# A minibinder along the sheet edge of a ketoreductase domain

The surface covered by this 63-residue minibinder was a β-strand edge and its flanking helices and loops, on a ketoreductase (KR) domain-containing protein from Sordariomycetes. The structures and binding outcomes described here were all computed, not measured.

Target sequence: MSRTQPSHKNSLTWLITGCSSGIGLELVRQAQANGDIVIATSRNPSRTPDVVAEIESKGGRWVKLDVDEPDCDQVIHDLEKAGFEIDVLVNNAGYSIHGAAESFTEREVRALMETLYFGPYRLTRAVVPYMRKWRFGVVTQISTGAALEGRPSMGIYAAGKAALEGEFWSSET

Starting binder: MKTVFEFYDEDGLRYIIYILRLDIDGEIVYVRVTAIPAEEDPRVEKVLARIKELEEAQNKASQ

Computed backbone of the complex, before any changes:
Amino acid sequence: MSRTQPSHKNSLTWLITGCSSGIGLELVRQAQANGDIVIATSRNPSRTPDVVAEIESKGGRWVKLDVDEPDCDQVIHDLEKAGFEIDVLVNNAGYSIHGAAESFTEREVRALMETLYFGPYRLTRAVVPYMRKWRFGVVTQISTGAALEGRPSMGIYAAGKAALEGEFWSSET
Amino acid sequence: MKTVFEFYDEDGLRYIIYILRLDIDGEIVYVRVTAIPAEEDPRVEKVLARIKELEEAQNKASQ
């Protein structure tokens, strides 16, 4: 299987976090079924050897990636150096965290921010310069807030995350 | 449903943001898609299509 294709090709290369189950795994399967190249990731690939084997048997690649690690963005650089052109980044890891916000300690809130904000931030910051170089790219943020999704105030959360992504795209950073 | 926003960075590069609201087996999922498109680039639509298909695939599995 070809590891690298120019950005003008018809197939896309996807990098997706949180692929061992759920929405992430379903998206990997759909992307492969539609002819795209998928780099699936999870914290502990050895815990799900059957799905890893499924994806790899269809030409995908599975990489260990823990979005909570401060250097998790090195995966992006390693893939680009290996000749992949990452067209689509999907930040999906960690979106099943729920609870009453007032009951979290400050340490717990900081840990949630690491997974839900700083991890995606590091990956996005690392990939955007490559996307700008190729003049094409897509960054996707997946959010689930099942207990809160029927409430009118969810727009402020989405707007705040959009502002942070505007910062990522606006300079050399 | 989707909402489209545009903005420009300090170098003048245009970004397009789509916000999709999916109902996956009774759970509401928001997906923000931020794109640097080439003009009339079908690749962005391909990405949006894969994301929208999550709703159909999961709802069929729950029937």
């Amino acid at each position: 299987m070809s590891r690298t294709q120019p950005s003008h090709k018809n197939s896309l290369t996807w990098l997706i976090t949180g692929c061992s189950s759920g929405i992430g795994l379903e998206l990997v399967r759909q992307a492969q079924a539609n002819g795209d190249i998928v780099i699936a990731t999870s914290r502990n690939p050895s815990r799900t050897p059957d799905v890893v084997a499924e994806i790899e048997s269809k030409g995908g690649r599975w990489v260990k990636l823990d979005v909570d690690e401060p250097d998790c963005d090195q995966v992006i650089h390693d893939l680009e150096k290996a000749g992949f052109e990452i067209d689509v980044l999907v930040n999906n890891a960690g979106y099943s965290i729920h609870g009453a916000a007032e009951s979290f300690t400050e340490r717990e809130v900081r840990a949630l921010m690491e997974t839900l904000y700083f991890g995606p931030y590091r990956l996005t910051r690392a990939v955007v310069p490559y996307m700008r170089k190729w003049r094409f790219g897509v960054v996707t943020q997946i959010s689930t807030g099942a207990a809160l999704e029927g409430r009118p105030s969810m727009g402020i959360y989405a707007a705040g995350k959009a502002a942070l992504e505007g910062e990522f795209w606006s300079s050399e950073t | 449903m989707k909402t489209v926003f545009e903005f420009y960075d300090e170098d003048g590069l245009r970004y397009i943001i789509y916000i999709l609201r999916l109902d996956i087996d009774g759970e509401i999922v928001y997906v923000r898609v931020t794109a640097i498109p080439a003009e009339e680039d079908p690749r962005v639509e391909k990405v949006l299509a894969r994301i929208k298909e999550l709703e159909e695939a999961q709802n069929k599995a729950s029937q």

The binder's third strand paired with the target backbone from G137 to S143. Its helix lay across target F136, W14 and I23, while the hairpin joining its first two strands reached target R132. Each mutant was made from the template, meaning the best design up to that point.

## The helix and the paired strand

The calculations estimated that R43→F with L54→A greatly diminished binding. Phenylalanine kept the arginine's contacts with target L12 and F136, but alanine gave up the leucine's fit against target I23, E26 and L27, and the binder shifted. Lost bulk at 54 was the likelier cause, though neither edit was tested alone.

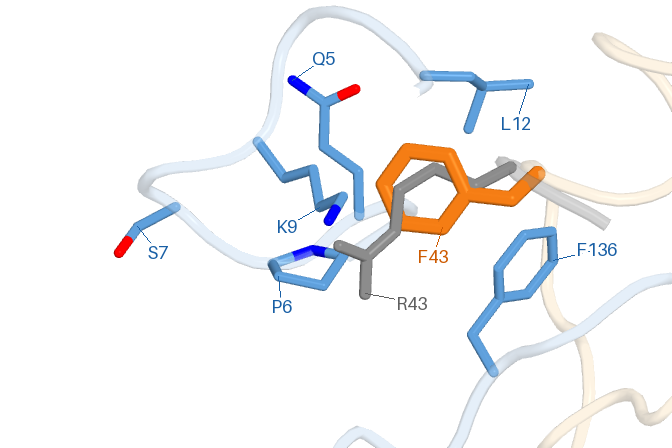
R43→F near target L12 and F136, with the old side chain gray, the new one orange and target residues blue. Dashes in these pictures mark polar contacts in a single prediction; the text follows the consensus of the predictions, so the two can differ.

Relative to the template, Y30→N with R50→G kept predicted affinity near baseline. Binder residue 30 still hydrogen-bonded to target S143 through its backbone, which needs no particular side chain. Glycine surrendered the arginine's packing against target W14, Q30 and N34, and the contacts did not explain why that cost so little.

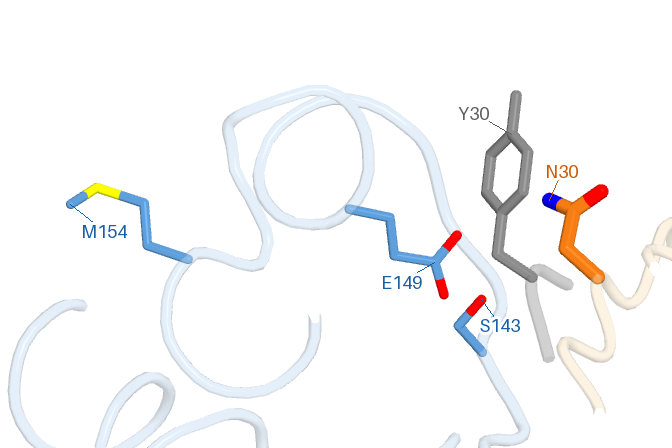
Y30→N beside target S143, E149 and M154.

## The hairpin and nearby loops

The E10→D and Y15→L edits seemed to do little to predicted binding. The glutamate had only grazed target S171, and the shorter aspartate found no lasting partner. Leucine lost the tyrosine's contact with target W169, suggesting that this aromatic pairing was dispensable.

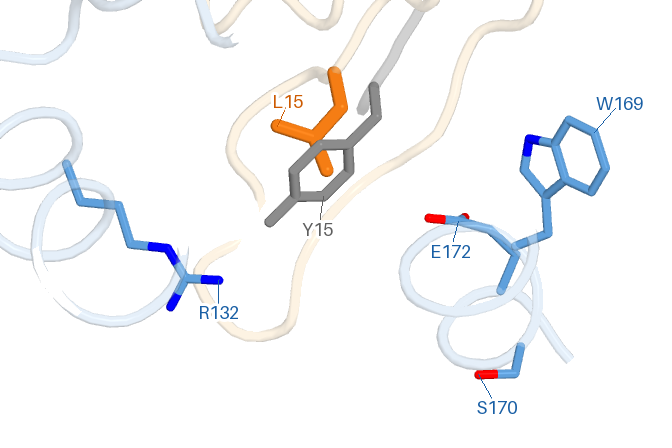
Y15→L with target R132, W169 and S170.

With D9→Y and D41→E, the binder was expected to bind about equally well. Tyrosine lay against target R132 in place of a salt bridge, and residue 41 came away from target F136. The salt bridge from binder R32 to target E165 also disappeared, so neither charge pair looked essential.

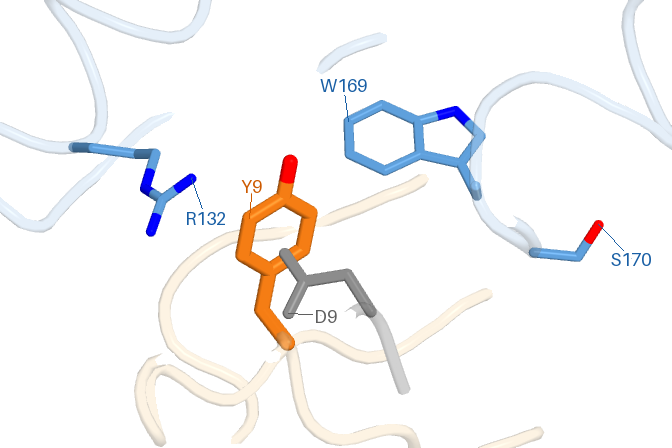
D9→Y with target R132, W169 and S170.

Modelled binding under D9→Y and Y15→H was essentially preserved. This time the tyrosine replaced the bridge to target R132 with no stable contact, while histidine kept a ring against target W169. Elsewhere, binder P37 met target F136 and binder K46 left target L12.

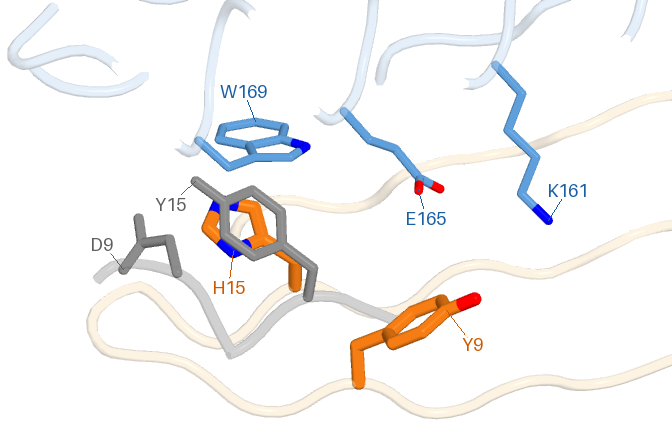
D9→Y and Y15→H near target K161, E165 and W169, with the old binder laid onto the new pose.

As for L13→Q with Y15→M, predicted binding stayed about where it was. Glutamine only brushed target R132, where leucine had rested, and methionine did not hold target W169. Binder D11 lost its salt bridge to R132 too, again suggesting that individual hairpin contacts contributed little.

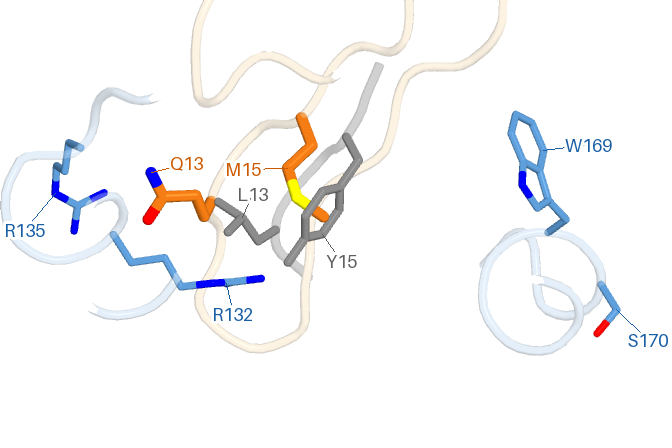
Y15→M and L13→Q with target R132, R135 and W169.

## The helix face and its surroundings

The calculations indicated that I28→M with E53→L made no real difference to binding. Residue 28 went from a glancing contact to a backbone hydrogen bond with target G145. Residue 53 kept its bond to target Q30, which ran through the binder's main chain and so needed no carboxylate, while binder R50 lost its packing against Q30.

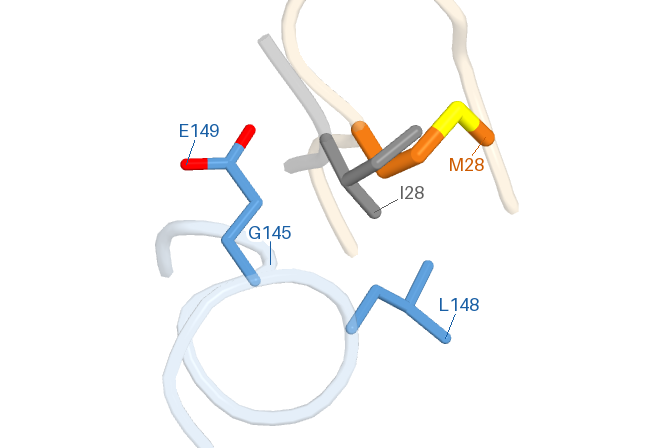
I28→M beside target G145, L148 and E149.

Compared with the template, D11→E with R50→L left computed affinity roughly level. Leucine covered target W14, Q30 and N34 as arginine had, and added A31, so an uncharged side chain could fill this spot. The longer acid at 11 lost the bridge to target R132. Binder L13 picked up target R135, and binder K46 left target L12.

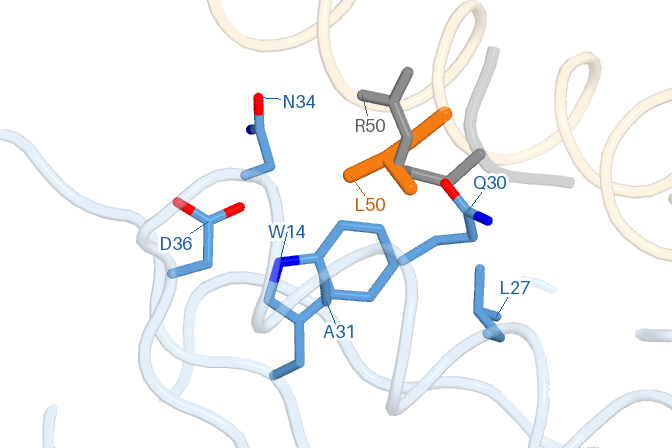
R50→L among target W14, Q30, A31 and N34.

The Y15→H and E53→P pair appeared to hurt predicted binding. Histidine again stayed against target W169, but proline lost the backbone hydrogen bond to target Q30. Since histidine at 15 and leucine at 53 had both been tolerated in other pairs, suspicion fell on proline, which lacks an amide hydrogen and tends to distort helices.

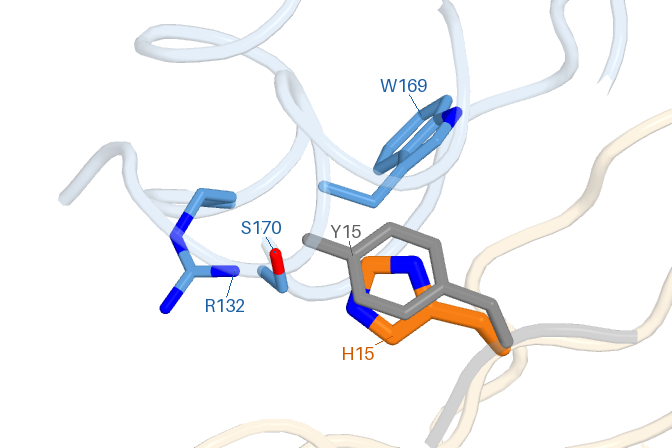
Y15→H with target R132, W169 and S170.

## The middle of the paired strand and the adjoining helix

Given R32→F and V33→T, the binder was predicted to bind about as well as before. Phenylalanine kept the backbone bond to target Q141 and leaned on that residue, abandoning target A162 and the salt bridge to E165. Threonine's hydroxyl offered a polar group that valine lacked, and the residue hydrogen-bonded to target T140. The binder shifted, with its R50 bonding to target N34, its I51 meeting T140 and its Y15 leaving W169. Gains and losses may have cancelled.

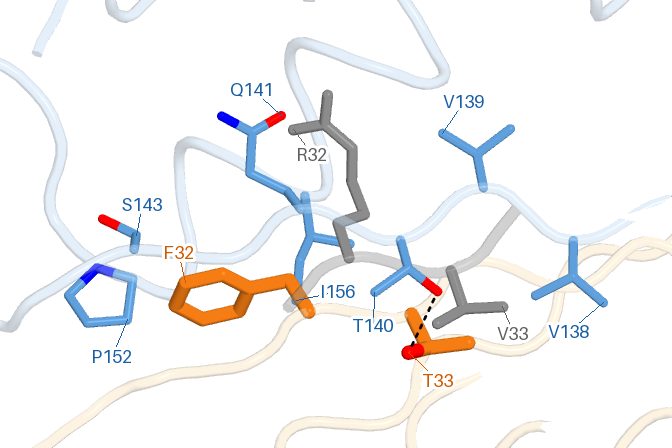
R32→F and V33→T along target V139, T140 and Q141.

Predicted binding under R32→E and L54→V was improved. Glutamate kept the backbone bond to target Q141 but lost the arginine's contacts with A162 and E165. Valine, unlike the earlier alanine, still fitted against target I23, E26 and L27. Binder P37, E53 and Q58 gained contacts with target F136, Q30 and E26 respectively, while binder Y15 left target W169 and binder K46 left target L12 and D36. Perhaps valine let the helix settle more closely, but the credit could not be divided between the edits. This mutant replaced the starting design as the template.

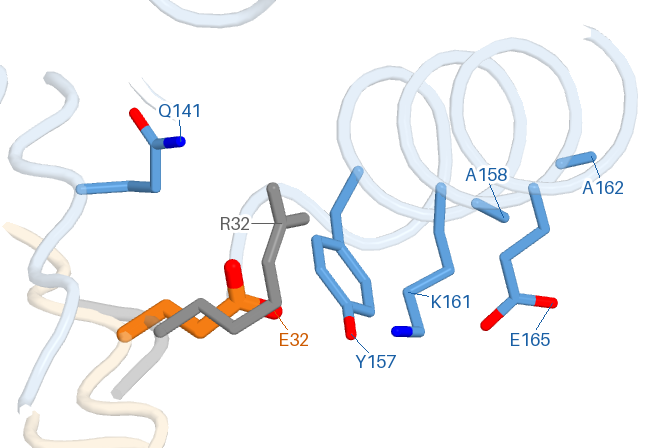
R32→E with target Q141, K161, A162 and E165.

When it came to E32→Y with V44→I, modelled binding held about steady. Tyrosine retained the backbone bond and laid its ring against target Q141 and S153, and isoleucine touched target F136 as valine had. Basic, acidic and aromatic residues at 32 had now all supported the same strand pairing.

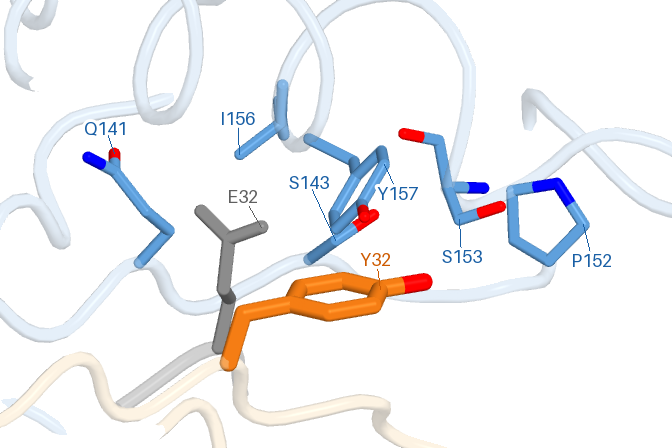
E32→Y beside target Q141, S153 and I156.

## The turns and the inner side of the helix

By computed estimate, I24→L with E27→D scarcely changed binding. Leucine preserved the hydrophobic contact with target I23, and shortening the acid removed only a faint touch on target Y95. Binder Q58 slipped off target E26 without evident cost.

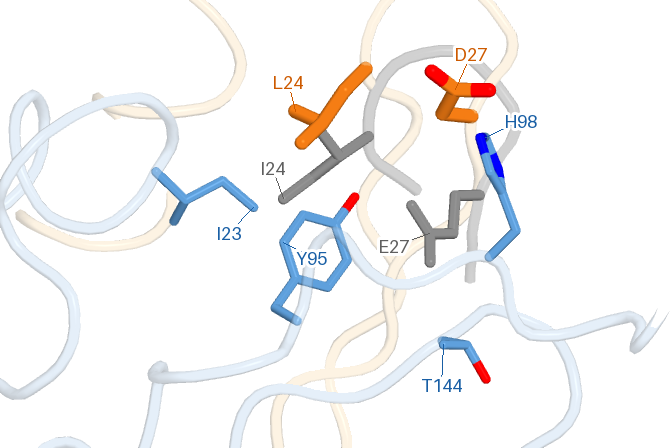
I24→L and E27→D with target I23, Y95 and H98.

Against the template, E10→L with I51→E sharply lowered predicted affinity. The mutant could not be placed reliably on the target, so its contacts were unknown. In the template, E10 had no stable partner and I51 lightly touched target L27 and T140. A charge facing that largely nonpolar patch could be costly to bury or could upset the binder's own fold, though a role for the edit at 10 was not excluded.

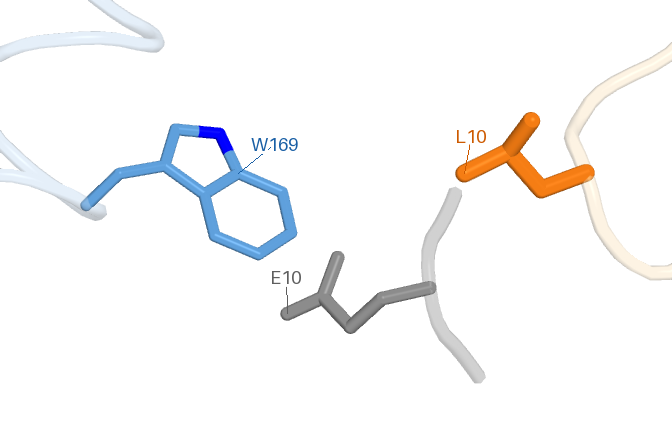
E10→L near target W169, with the mutant laid onto the earlier design's pose.

## The ends of the paired strand

The I17→V and P37→V edits seemed to help predicted binding. Residue 17 made no lasting target contact before or after. Valine at 37 kept target F136 but released R135, which binder L13 and A38 now met. Binder I36 gained target V128, and binder Y15 lost a hydrogen bond to target R132. Valine suits a β-strand better than proline and may have regularized the strand's end, although an internal effect of residue 17 remained possible. Both edits were carried into the template.

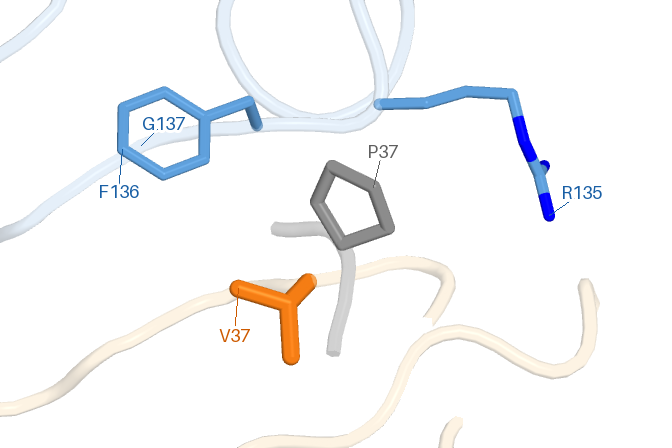
P37→V beside target R135, F136 and G137.

With Y30→D and E45→D made, the binder was expected to bind much as the template did. Aspartate at 30 kept the backbone bond to target S143 and exchanged the ring's contacts with target G145 and L148 for a salt bridge to R151, apparently an even trade. Neither acid at 45 engaged the target.

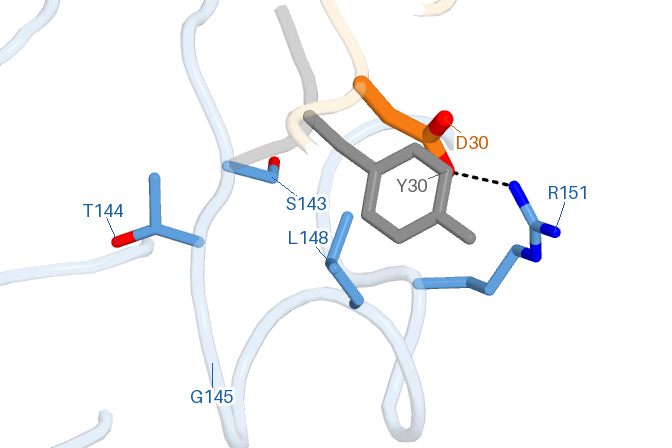
Y30→D with target S143, G145, L148 and R151.

## The rim of the interface

Computed binding under L13→R and A57→V was impaired. Leucine had rested against target R132 and R135, whereas arginine kept only R132 and set a positive charge beside it. Binder A38 also lost R135, and new contacts from binder F7 to target I156 and binder K46 to the backbone of target N10 did not compensate. Valine at 57 met target E26 as alanine had, making charge repulsion the more plausible explanation.

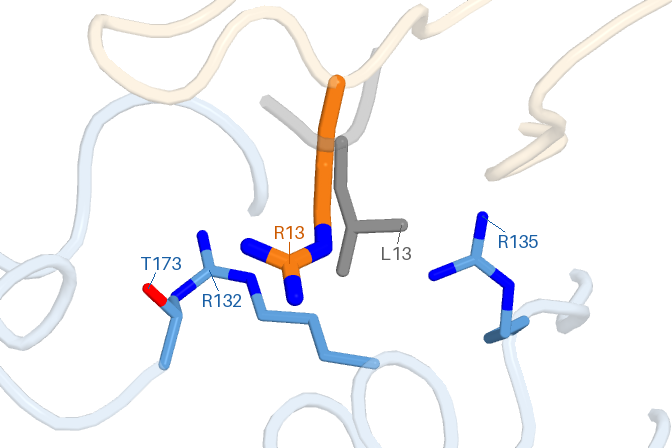
L13→R near target R132 and R135.

Taking the template as baseline, I28→T with A61→R left predicted affinity about the same. Threonine skimmed target T144 and G145 just as isoleucine had, and residue 61 found no stable partner in either form.

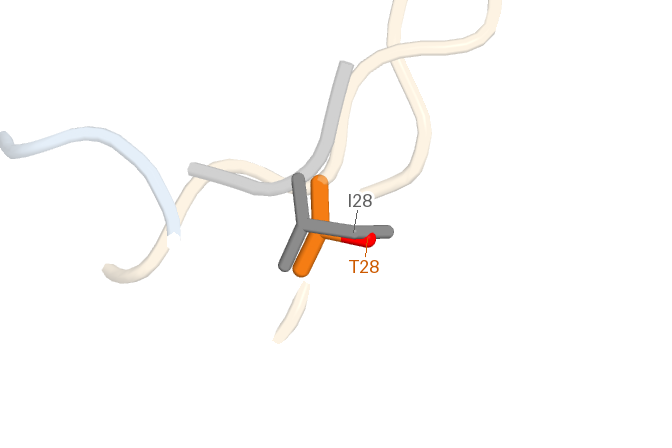
I28→T, with no target residue close enough to be drawn.

For A38→P with Q58→L, expected binding remained roughly where it was. Proline, here in a loop, kept the alanine's contact with target R135. Leucine retained target E26 and reached I23 as well, but that added hydrophobic contact brought no clear gain, and the template stood.

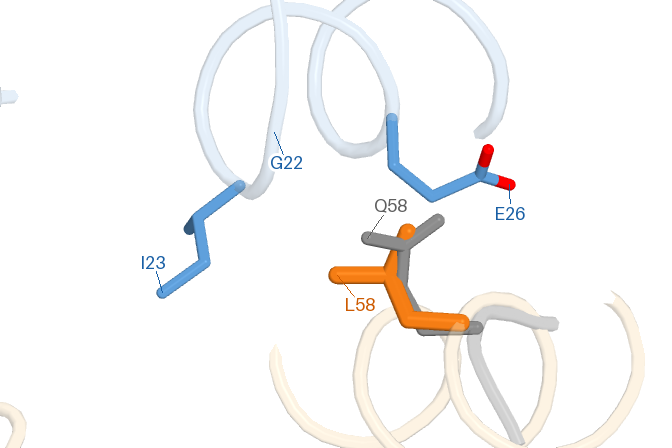
Q58→L beside target G22, I23 and E26.

## The interface as a whole

The best design carried I17→V, R32→E, P37→V and L54→V. It was predicted to bind far better than the starting design, and its interface was modelled with confidence.

Final binder: MKTVFEFYDEDGLRYIVYILRLDIDGEIVYVEVTAIVAEEDPRVEKVLARIKEVEEAQNKASQ

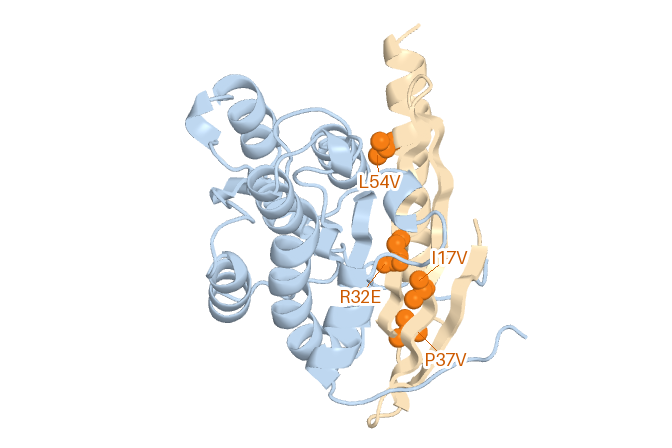
The final complex, with the target pale blue, the binder pale orange and side chains that differ from the start as orange spheres.

The predictions favored a binder whose residues 30, 32, 34 and 36 paired through the backbone with target S143, Q141, V139 and G137. Side chains at 30 and 32 could vary widely. Nonpolar residues at 29, 31, 36 and 37 met target I23, I142, V128 and F136 respectively, although of these only 37 was varied, with valine replacing proline in an improved pair.

On the binder's helix, they favored hydrophobic side chains facing the target: valine at 47, never varied, against target W14, V88 and V138; isoleucine at 51; and valine or leucine at 54, large enough to reach target I23 and L27. Binder positions 50 and 58 were permissive, as were the hairpin's salt-bridging positions 9 and 11, while 13 fared better uncharged.

The changes to avoid, each inferred from a paired edit, were alanine at 54, an acid at 51, proline within the helix at 53, and a positive charge at 13 beside target R132.